Reshaping a nanobody against a putative polyhydroxyalkanoate system protein

A proline near the N terminus of the target, a putative polyhydroxyalkanoate system protein from Parvularcula, presented its rigid ring within a site made mostly of strands and bordered by helical residues. All structures and binding outcomes described here were computed, and none was confirmed by measurement.

Target sequence: MARPVTVTISHEHSKEEARRRLDEGIGKLTSQFGSLAKVKHDWRGDTLDFKVRAMMQSVNGNIDVFDDYVRITVVLPDLLAGMAEKVTNNIQKQGQILLEKK

Starting nanobody, numbered sequentially along its 124 residues: QVQLQESGGGLVQAGGSLRLSCAASGRTSSLLMIGWFRQAPGKEREFVATVFLDTGRTVYADFVKGRFTLSRDNAKNMVYLQMNSLKPEDTAVYYCGAQPKPSRPLLYNQFDYWGQGTQVTVSS

Predicted structure:
Amino acid sequence: MARPVTVTISHEHSKEEARRRLDEGIGKLTSQFGSLAKVKHDWRGDTLDFKVRAMMQSVNGNIDVFDDYVRITVVLPDLLAGMAEKVTNNIQKQGQILLEKK
Amino acid sequence: QVQLQESGGGLVQAGGSLRLSCAASGRTSSLLMIGWFRQAPGKEREFVATVFLDTGRTVYADFVKGRFTLSRDNAKNMVYLQMNSLKPEDTAVYYCGAQPKPSRPLLYNQFDYWGQGTQVTVSS
């Protein structure tokens, strides 16, 4: 069953700086996976919408940016639904790295 | 305690439209999101769309492809699913579900509250 997965990550930046770091992180993912996956993203105010398409699978998600945390939501396709815990743990780890103060 | 009541289901010809409603009552301030799922005979329940009650942010399953629009009326504790360009494969029981606000920062989404479902049948 496809299902949304939501992760919350605290930050100590301004909204604008948090958005900048998230945008940079998406850019790095796009560069790393180039021919293996297509990553599209678009900002709508304080929300980043993204789509990752690879190997006939598509993962949609968004990141809502608040003053002191971000909320990342990913819709896992049926084939990946059993990996929800691993996906949430990886998102938490990478997001914390992107948003740590130093 | 939260109660959810769906309405608006029915029979429609392919290409037609339906608007589903979900009325939420009880401790609705404790909710993070309200969404829609569907279950066709012999299939597992699948995610359709959800909306975050604090921001109005919507999330859609990929199969929706812009045909369905989720909206909310916070003053009335209502969530609406406008379904357009309906196809026979959209035939299912549609359930409204709600997830309470999490008590910790890491959350695998679990919808804890469910309505009874409303039947949508799309004939060819």
């Amino acid at each position: 069953m496809a299902r949304p997965v939501t992760v919350t990550i605290s930050h100590e930046h301004s909204k604008e700086e948090a958005r900048r770091r998230l945008d940079e992180g998406i850019g790095k993912l796009t560069s790393q996976f180039g021919s293996l996956a297509k990553v599209k993203h678009d900002w709508r105010g304080d929300t980043l919408d993204f789509k990752v398409r690879a190997m006939m699978q598509s993962v949609n998600g968004n990141i809502d940016v608040f003053d002191d945390y971000v909320r990342i939501t990913v819709v896992l396709p049926d084939l990946l639904a059993g990996m929800a815990e691993k996906v949430t743990n990886n998102i938490q780890k990478q997001g914390q790295i992107l948003l740590e103060k130093k | 305690q939260v109660q959810l009541q769906e309405s608006g289901g029915g029979l429609v010809q392919a290409g037609g439209s339906l608007r589903l409603s979900c009325a939420a009552s009880g401790r609705t301030s404790s909710l993070l999101m309200i969404g829609w799922f569907r279950q066709a005979p012999g299939k597992e329940r699948e995610f359709v769309a959800t909306v975050f009650l604090d921001t109005g942010r919507t999330v859609y399953a990929d199969f929706v492809k812009g045909r369905f629009t989720l909206s909310r009326d916070n003053a009335k504790n209502m969530v609406y699913l406008q379904m357009n360009s309906l196809k026979p494969e959209d035939t299912a029981v549609y359930y409204c579900g709600a997830q309470p606000k999490p008590s910790r920062p890491l959350l695998y989404n679990q919808f804890d509250y469910w309505g009874q479902g409303t039947q949508v049948t799309v004939s060819s």

In the starting model, the binder's framework residue Phe47 lay against that proline, target Pro4. The binder's CDR2 loop covered the strands around target Asp64 and Arg71, while CDR3 ran along the N-terminal strand and reached helical Ala84 and Thr88. Each candidate was made from the best design so far and compared with it.

The first candidate carried M33L in CDR1, which was predicted to make the binder less potent. Binder Met33 had only grazed target Thr6, yet with leucine the complex could not be modelled reliably. So slight a contact did not explain the loss, and methionine stayed.

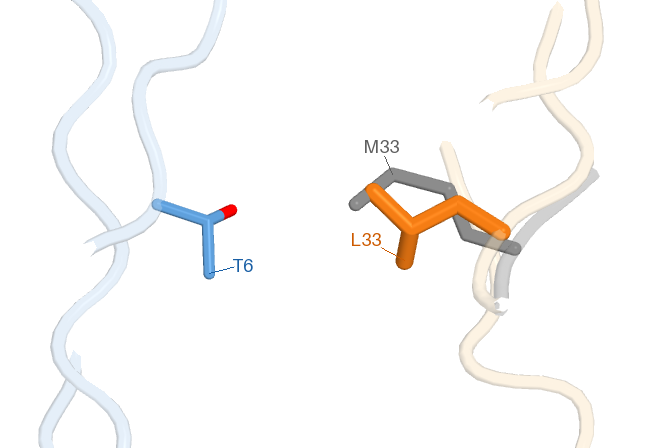
M33L is shown near target Thr6, with the old side chain in gray, the new one in orange and the target in blue. Dashes in these pictures mark polar contacts in a single prediction; the text follows the consensus of the predictions, so the two can differ.

D54F, in CDR2, was notable for impairing predicted binding. Binder Asp54 had formed a salt bridge with target Arg71, which a neutral phenyl ring cannot reproduce. The candidate had no dependable placement on the target, but the missing charge was a likely cause.

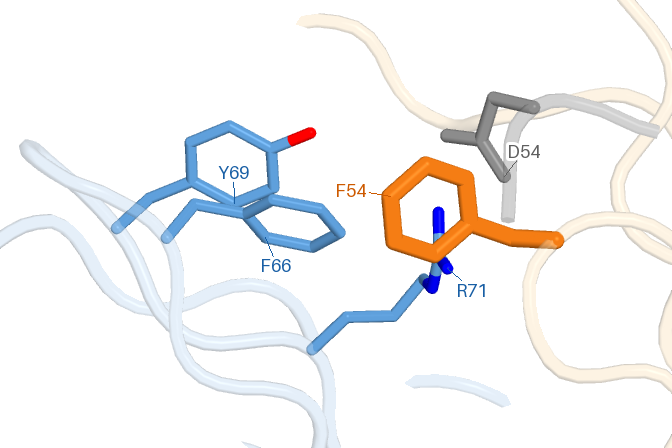
D54F is shown with target Phe66, Tyr69 and Arg71.

Pairing D54S with L106R in CDR3 amounted to a predicted downgrade. Serine removed the charge facing target Arg71, while arginine put a charge where binder Leu106 had rested against target Val7 and Thr88. Either could have been responsible, and the modelled complex was too uncertain to say more.

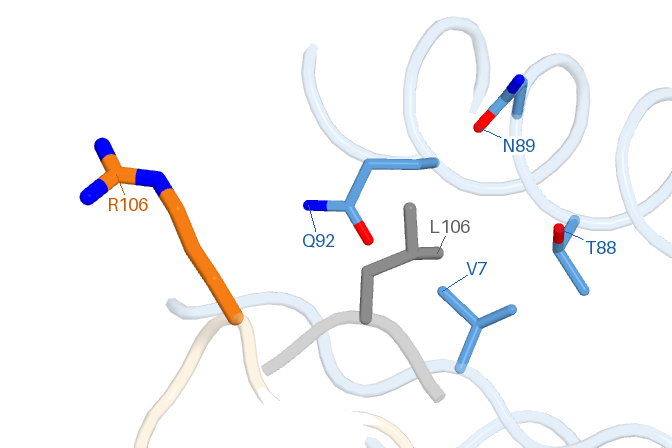
L106R is shown with target Val7, Thr88, Asn89 and Gln92, with the variant laid onto the earlier design's pose.

L106I left the binder about equally potent in the prediction. Isoleucine, which branches closer to the backbone, lost leucine's packing against target Val7 and Thr88 and found no lasting substitute. That packing therefore seemed to contribute little. The starting design remained the best so far.

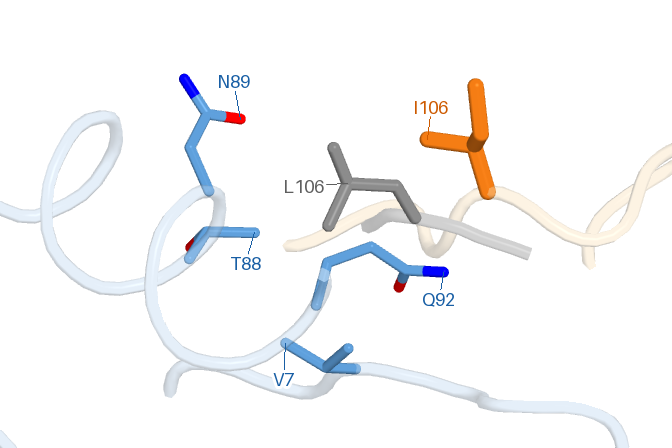
L106I is shown with target Val7, Thr88, Asn89 and Gln92.

S103V, also in CDR3, did not appreciably move predicted binding. Neither serine nor valine held a contact with the target. Nearby, a hydrogen bond to the backbone of target Thr6 passed from binder Leu107 to Asn109, perhaps an even trade. The change was not kept.

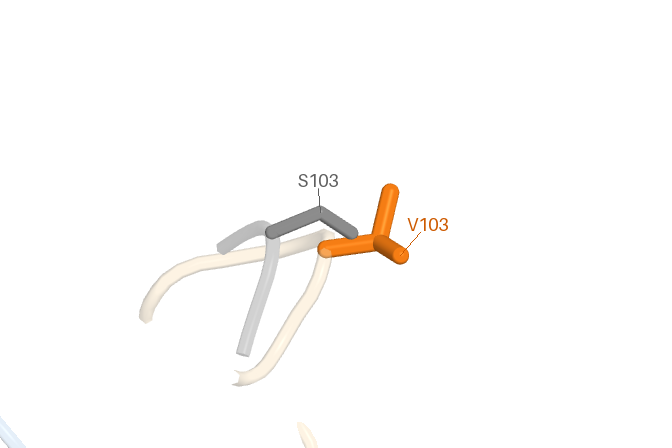
S103V is shown with no target residue close enough to be drawn.

Together, the CDR3 changes L106N and Q110E were a predicted upgrade. Binder Asn106 lay against target Gln92 instead of Val7 and Thr88. Binder Gln110 had hardly reached target Arg3, whereas the negatively charged Glu110 formed a salt bridge with it. This pairing plausibly outweighed the loss of a backbone hydrogen bond between binder Leu107 and target Thr6, although neither change was tested alone. Both were carried forward.

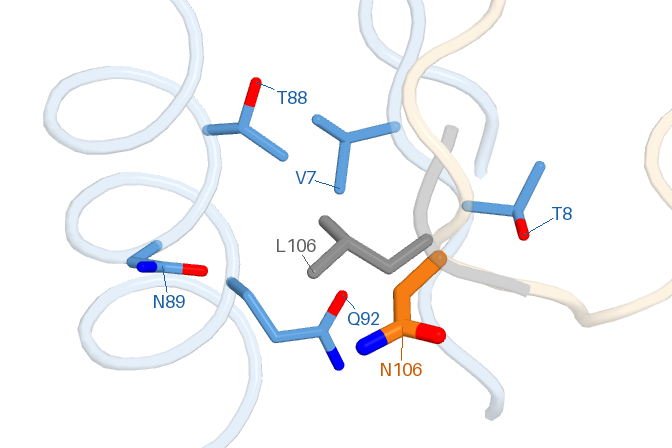
L106N is shown with target Val7, Thr8, Thr88, Asn89 and Gln92.

M33E was predicted to render this new design far less potent. Binder Met33 still only brushed target Thr6, and the glutamate candidate gave no trustworthy complex. Since nonpolar leucine had also done poorly, charge could not be the whole explanation. Methionine's flexible shape may have supported the surrounding binder loops.

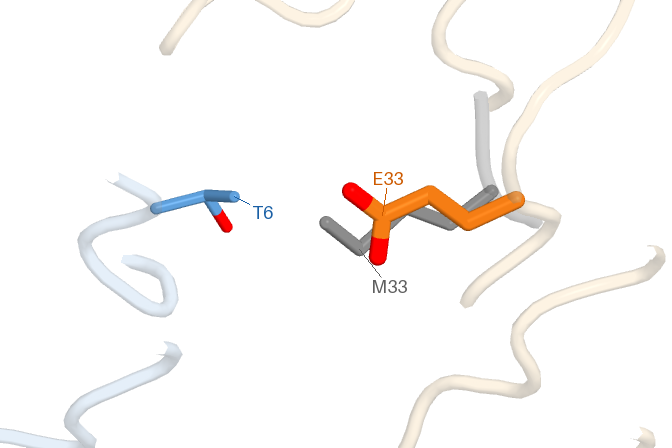
M33E is shown near target Thr6.

The combination of D54Y, N106T and L107Q was of interest because it greatly impaired predicted binding. It removed the acid paired with target Arg71 and altered the binder residues beside target Gln92 and Thr6. No new contacts could be assigned with confidence. The result agreed with the earlier replacements of Asp54, but could not be pinned on that position.

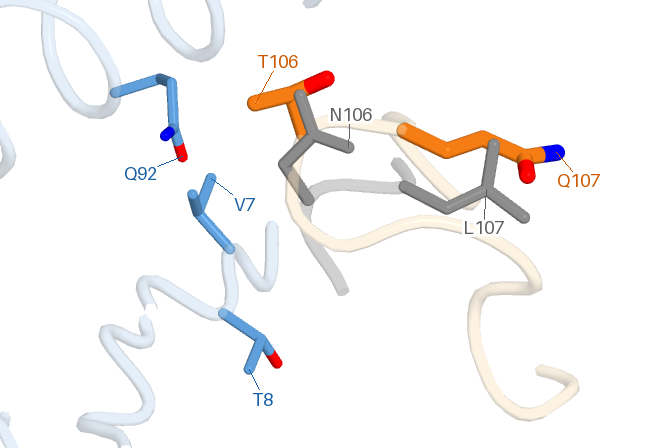
N106T and L107Q are shown with target Val7, Thr8 and Gln92.

T55A in CDR2 with Y108V in CDR3 counted as a downgrade in computed binding. Binder Thr55 had leaned on Phe66 in a target loop, a contact that alanine did not hold. Binder Tyr108 had spanned target Val5, Ala84 and Thr88, whereas valine reached only Thr88. Both smaller side chains gave up packing, so either might have contributed.

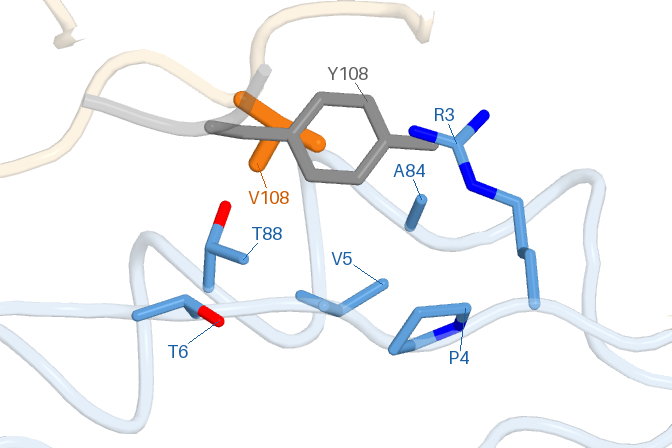
Y108V is shown with target residues including Val5, Ala84 and Thr88.

The CDR3 changes Q99Y, N106S and L107H were predicted to make the binder more potent. Where binder Gln99 had merely skimmed target Thr6, Tyr99 packed against it and hydrogen bonded to its backbone. Ser106 kept the contact with target Gln92, and His107 touched Thr6 as lightly as leucine had. Tyrosine, offering the strand both a ring and a hydroxyl, seemed the likeliest contributor, though it was not isolated. This candidate became the best design so far.

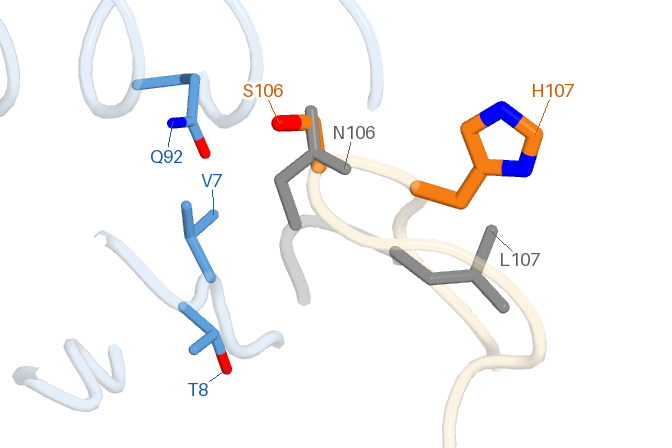
N106S and L107H are shown with target Val7, Thr8 and Gln92.

M33E combined with the reversal Y99Q merited attention for sharply weakening predicted binding. Binder Gln99 lost tyrosine's hold on target Thr6, and Glu33 just reached that residue, where methionine had no longer made steady contact. Binder Ser106 and His107 gained contacts with target Thr8 and Val7, but contacts with target Val75, Asp64 and Asn60 thinned. Because M33E had already been very costly alone, the result did not establish the value of Tyr99.

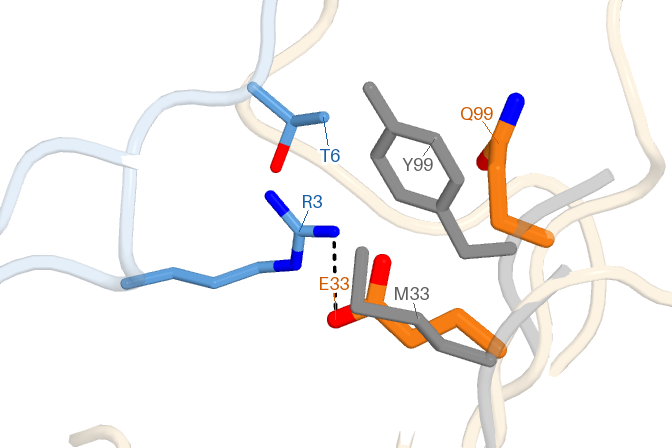
Y99Q and M33E are shown with target Arg3 and Thr6, with the old binder laid onto the new pose.

L32Q, R57N and Y108N, one in each CDR, added up to a large predicted downgrade. Binder Gln32, like leucine, stayed at the margin near target Arg71. Binder Arg57 had formed a salt bridge with target Asp64 and a hydrogen bond with Asn62, which asparagine exchanged for hydrogen bonds to Arg44, Thr47 and Asp64. Binder Asn108 lost tyrosine's packing against target Ala84, Glu85 and Thr88, and binder Tyr99 let go of Thr6. The new hydrogen bonds apparently did not repay these losses.

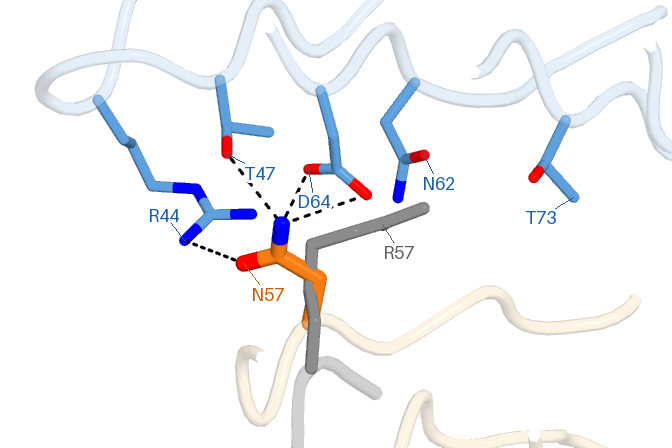
R57N is shown with target Arg44, Thr47, Asn62, Asp64 and Thr73.

F111W, in CDR3, was predicted to render the binder far more potent. Binder Phe111 had rested on target Pro4. Tryptophan covered both Arg3 and Pro4 and hydrogen bonded to the Pro4 backbone, as its larger ring and indole NH allow. Binder Leu32 and Phe52 also gained packing against target Thr6, and Tyr99 against target Val5, suggesting that the whole strand sat more snugly. The change was carried forward.

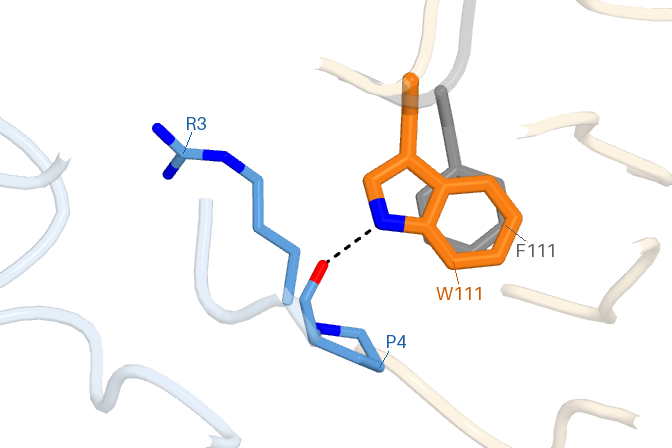
F111W is shown with target Arg3 and Pro4.

Y108N, now tried alone, was instructive because it severely impaired predicted binding. Binder Tyr108 had lain across Ala84, Glu85 and Thr88 of the target helix, whereas the short, polar asparagine only grazed Thr6. Binder Arg57 and Glu110 also lost packing against target Asp64 and Arg3, respectively. The broad ring therefore appeared to brace the interface beyond its own contacts, and it was retained.

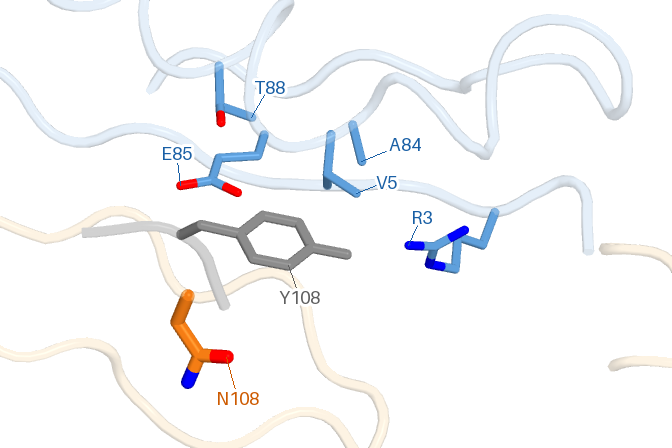
Y108N is shown with target Arg3, Val5, Ala84, Glu85 and Thr88.

V59T in CDR2, with S106V and Y108H, represented a large downgrade in predicted binding. No reliable arrangement of the complex emerged. Binder Val59 had scarcely met target Asn62 and Val75, and Ser106 by then had no stable contact. Losing Tyr108 from the helix was thus the most plausible cause, although the other changes could not be excluded.

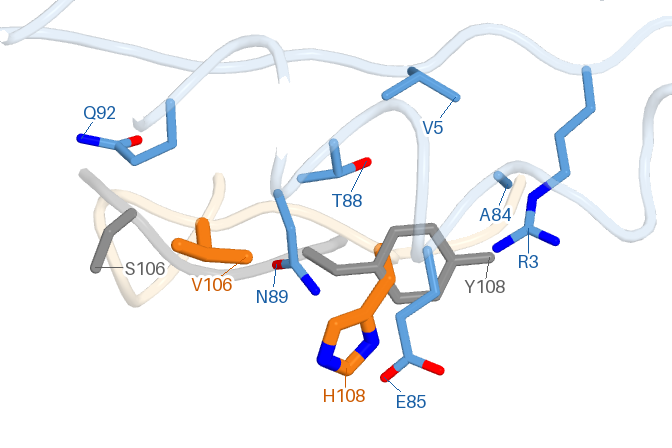
Y108H and S106V are shown with target residues including Ala84, Glu85, Thr88 and Gln92.

D54Q, Y108Q and W111F together were predicted to leave the binder far less potent. They removed the charge facing target Arg71, the ring lying on the helix and the indole bonded to target Pro4. The candidate could not be placed with confidence, and earlier results suggested that each change might have carried a cost.

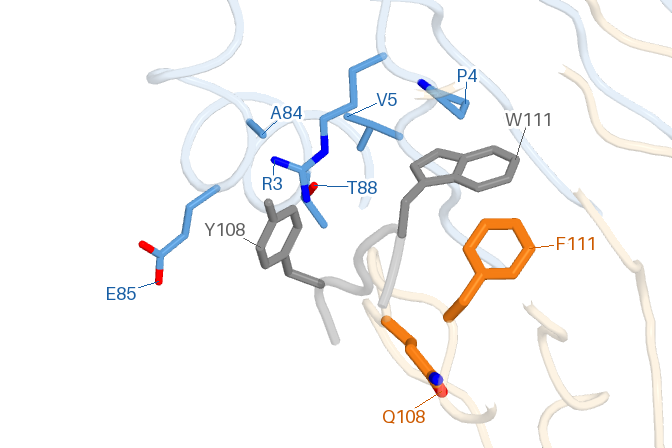
Y108Q and W111F are shown with target Arg3, Pro4, Val5, Ala84, Glu85 and Thr88.

The best design overall was the candidate that introduced F111W. It differed from the start by Q99Y, L106S, L107H, Q110E and F111W, all in CDR3. Its interface was modelled with confidence, and it was predicted to bind far better than the starting nanobody.

Final sequence: QVQLQESGGGLVQAGGSLRLSCAASGRTSSLLMIGWFRQAPGKEREFVATVFLDTGRTVYADFVKGRFTLSRDNAKNMVYLQMNSLKPEDTAVYYCGAYPKPSRPSHYNEWDYWGQGTQVTVSS

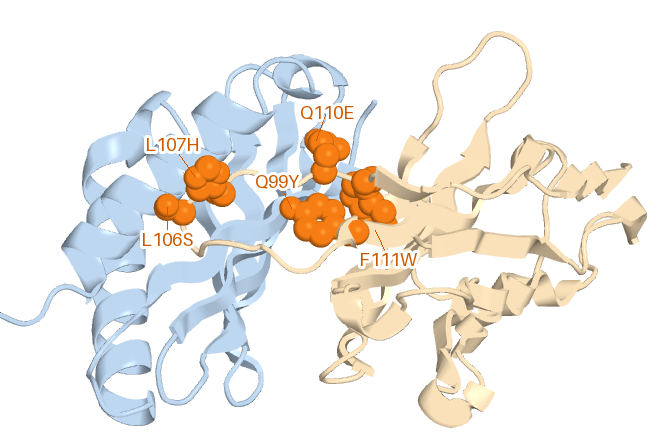
The whole final complex is shown with the target in pale blue, the binder in pale orange and the side chains that differ from the start as orange spheres.

The predictions favored a binder that laid large aromatic side chains along the target's N-terminal strand and the nearby helix. The clearest evidence supported Trp111 against target Arg3 and Pro4, and Tyr108 across target Ala84, Glu85 and Thr88. Tyr99 against target Val5 and Thr6 fitted the same pattern, though it was only tested alongside other changes. Binder Phe47 and Phe52, never varied, supplied further packing on the strands. Around these rings, the favored design paired opposite charges: binder Asp54 with target Arg71, Glu110 with Arg3, Arg57 with Asp64, and Asp62 with Lys51.

Binder positions 103, 106 and 107 appeared more permissive, each accepting at least one replacement. The predictions argued against removing the acid at position 54, putting a smaller side chain at 108, or exchanging Met33 for leucine or glutamate, even though that methionine hardly met the target.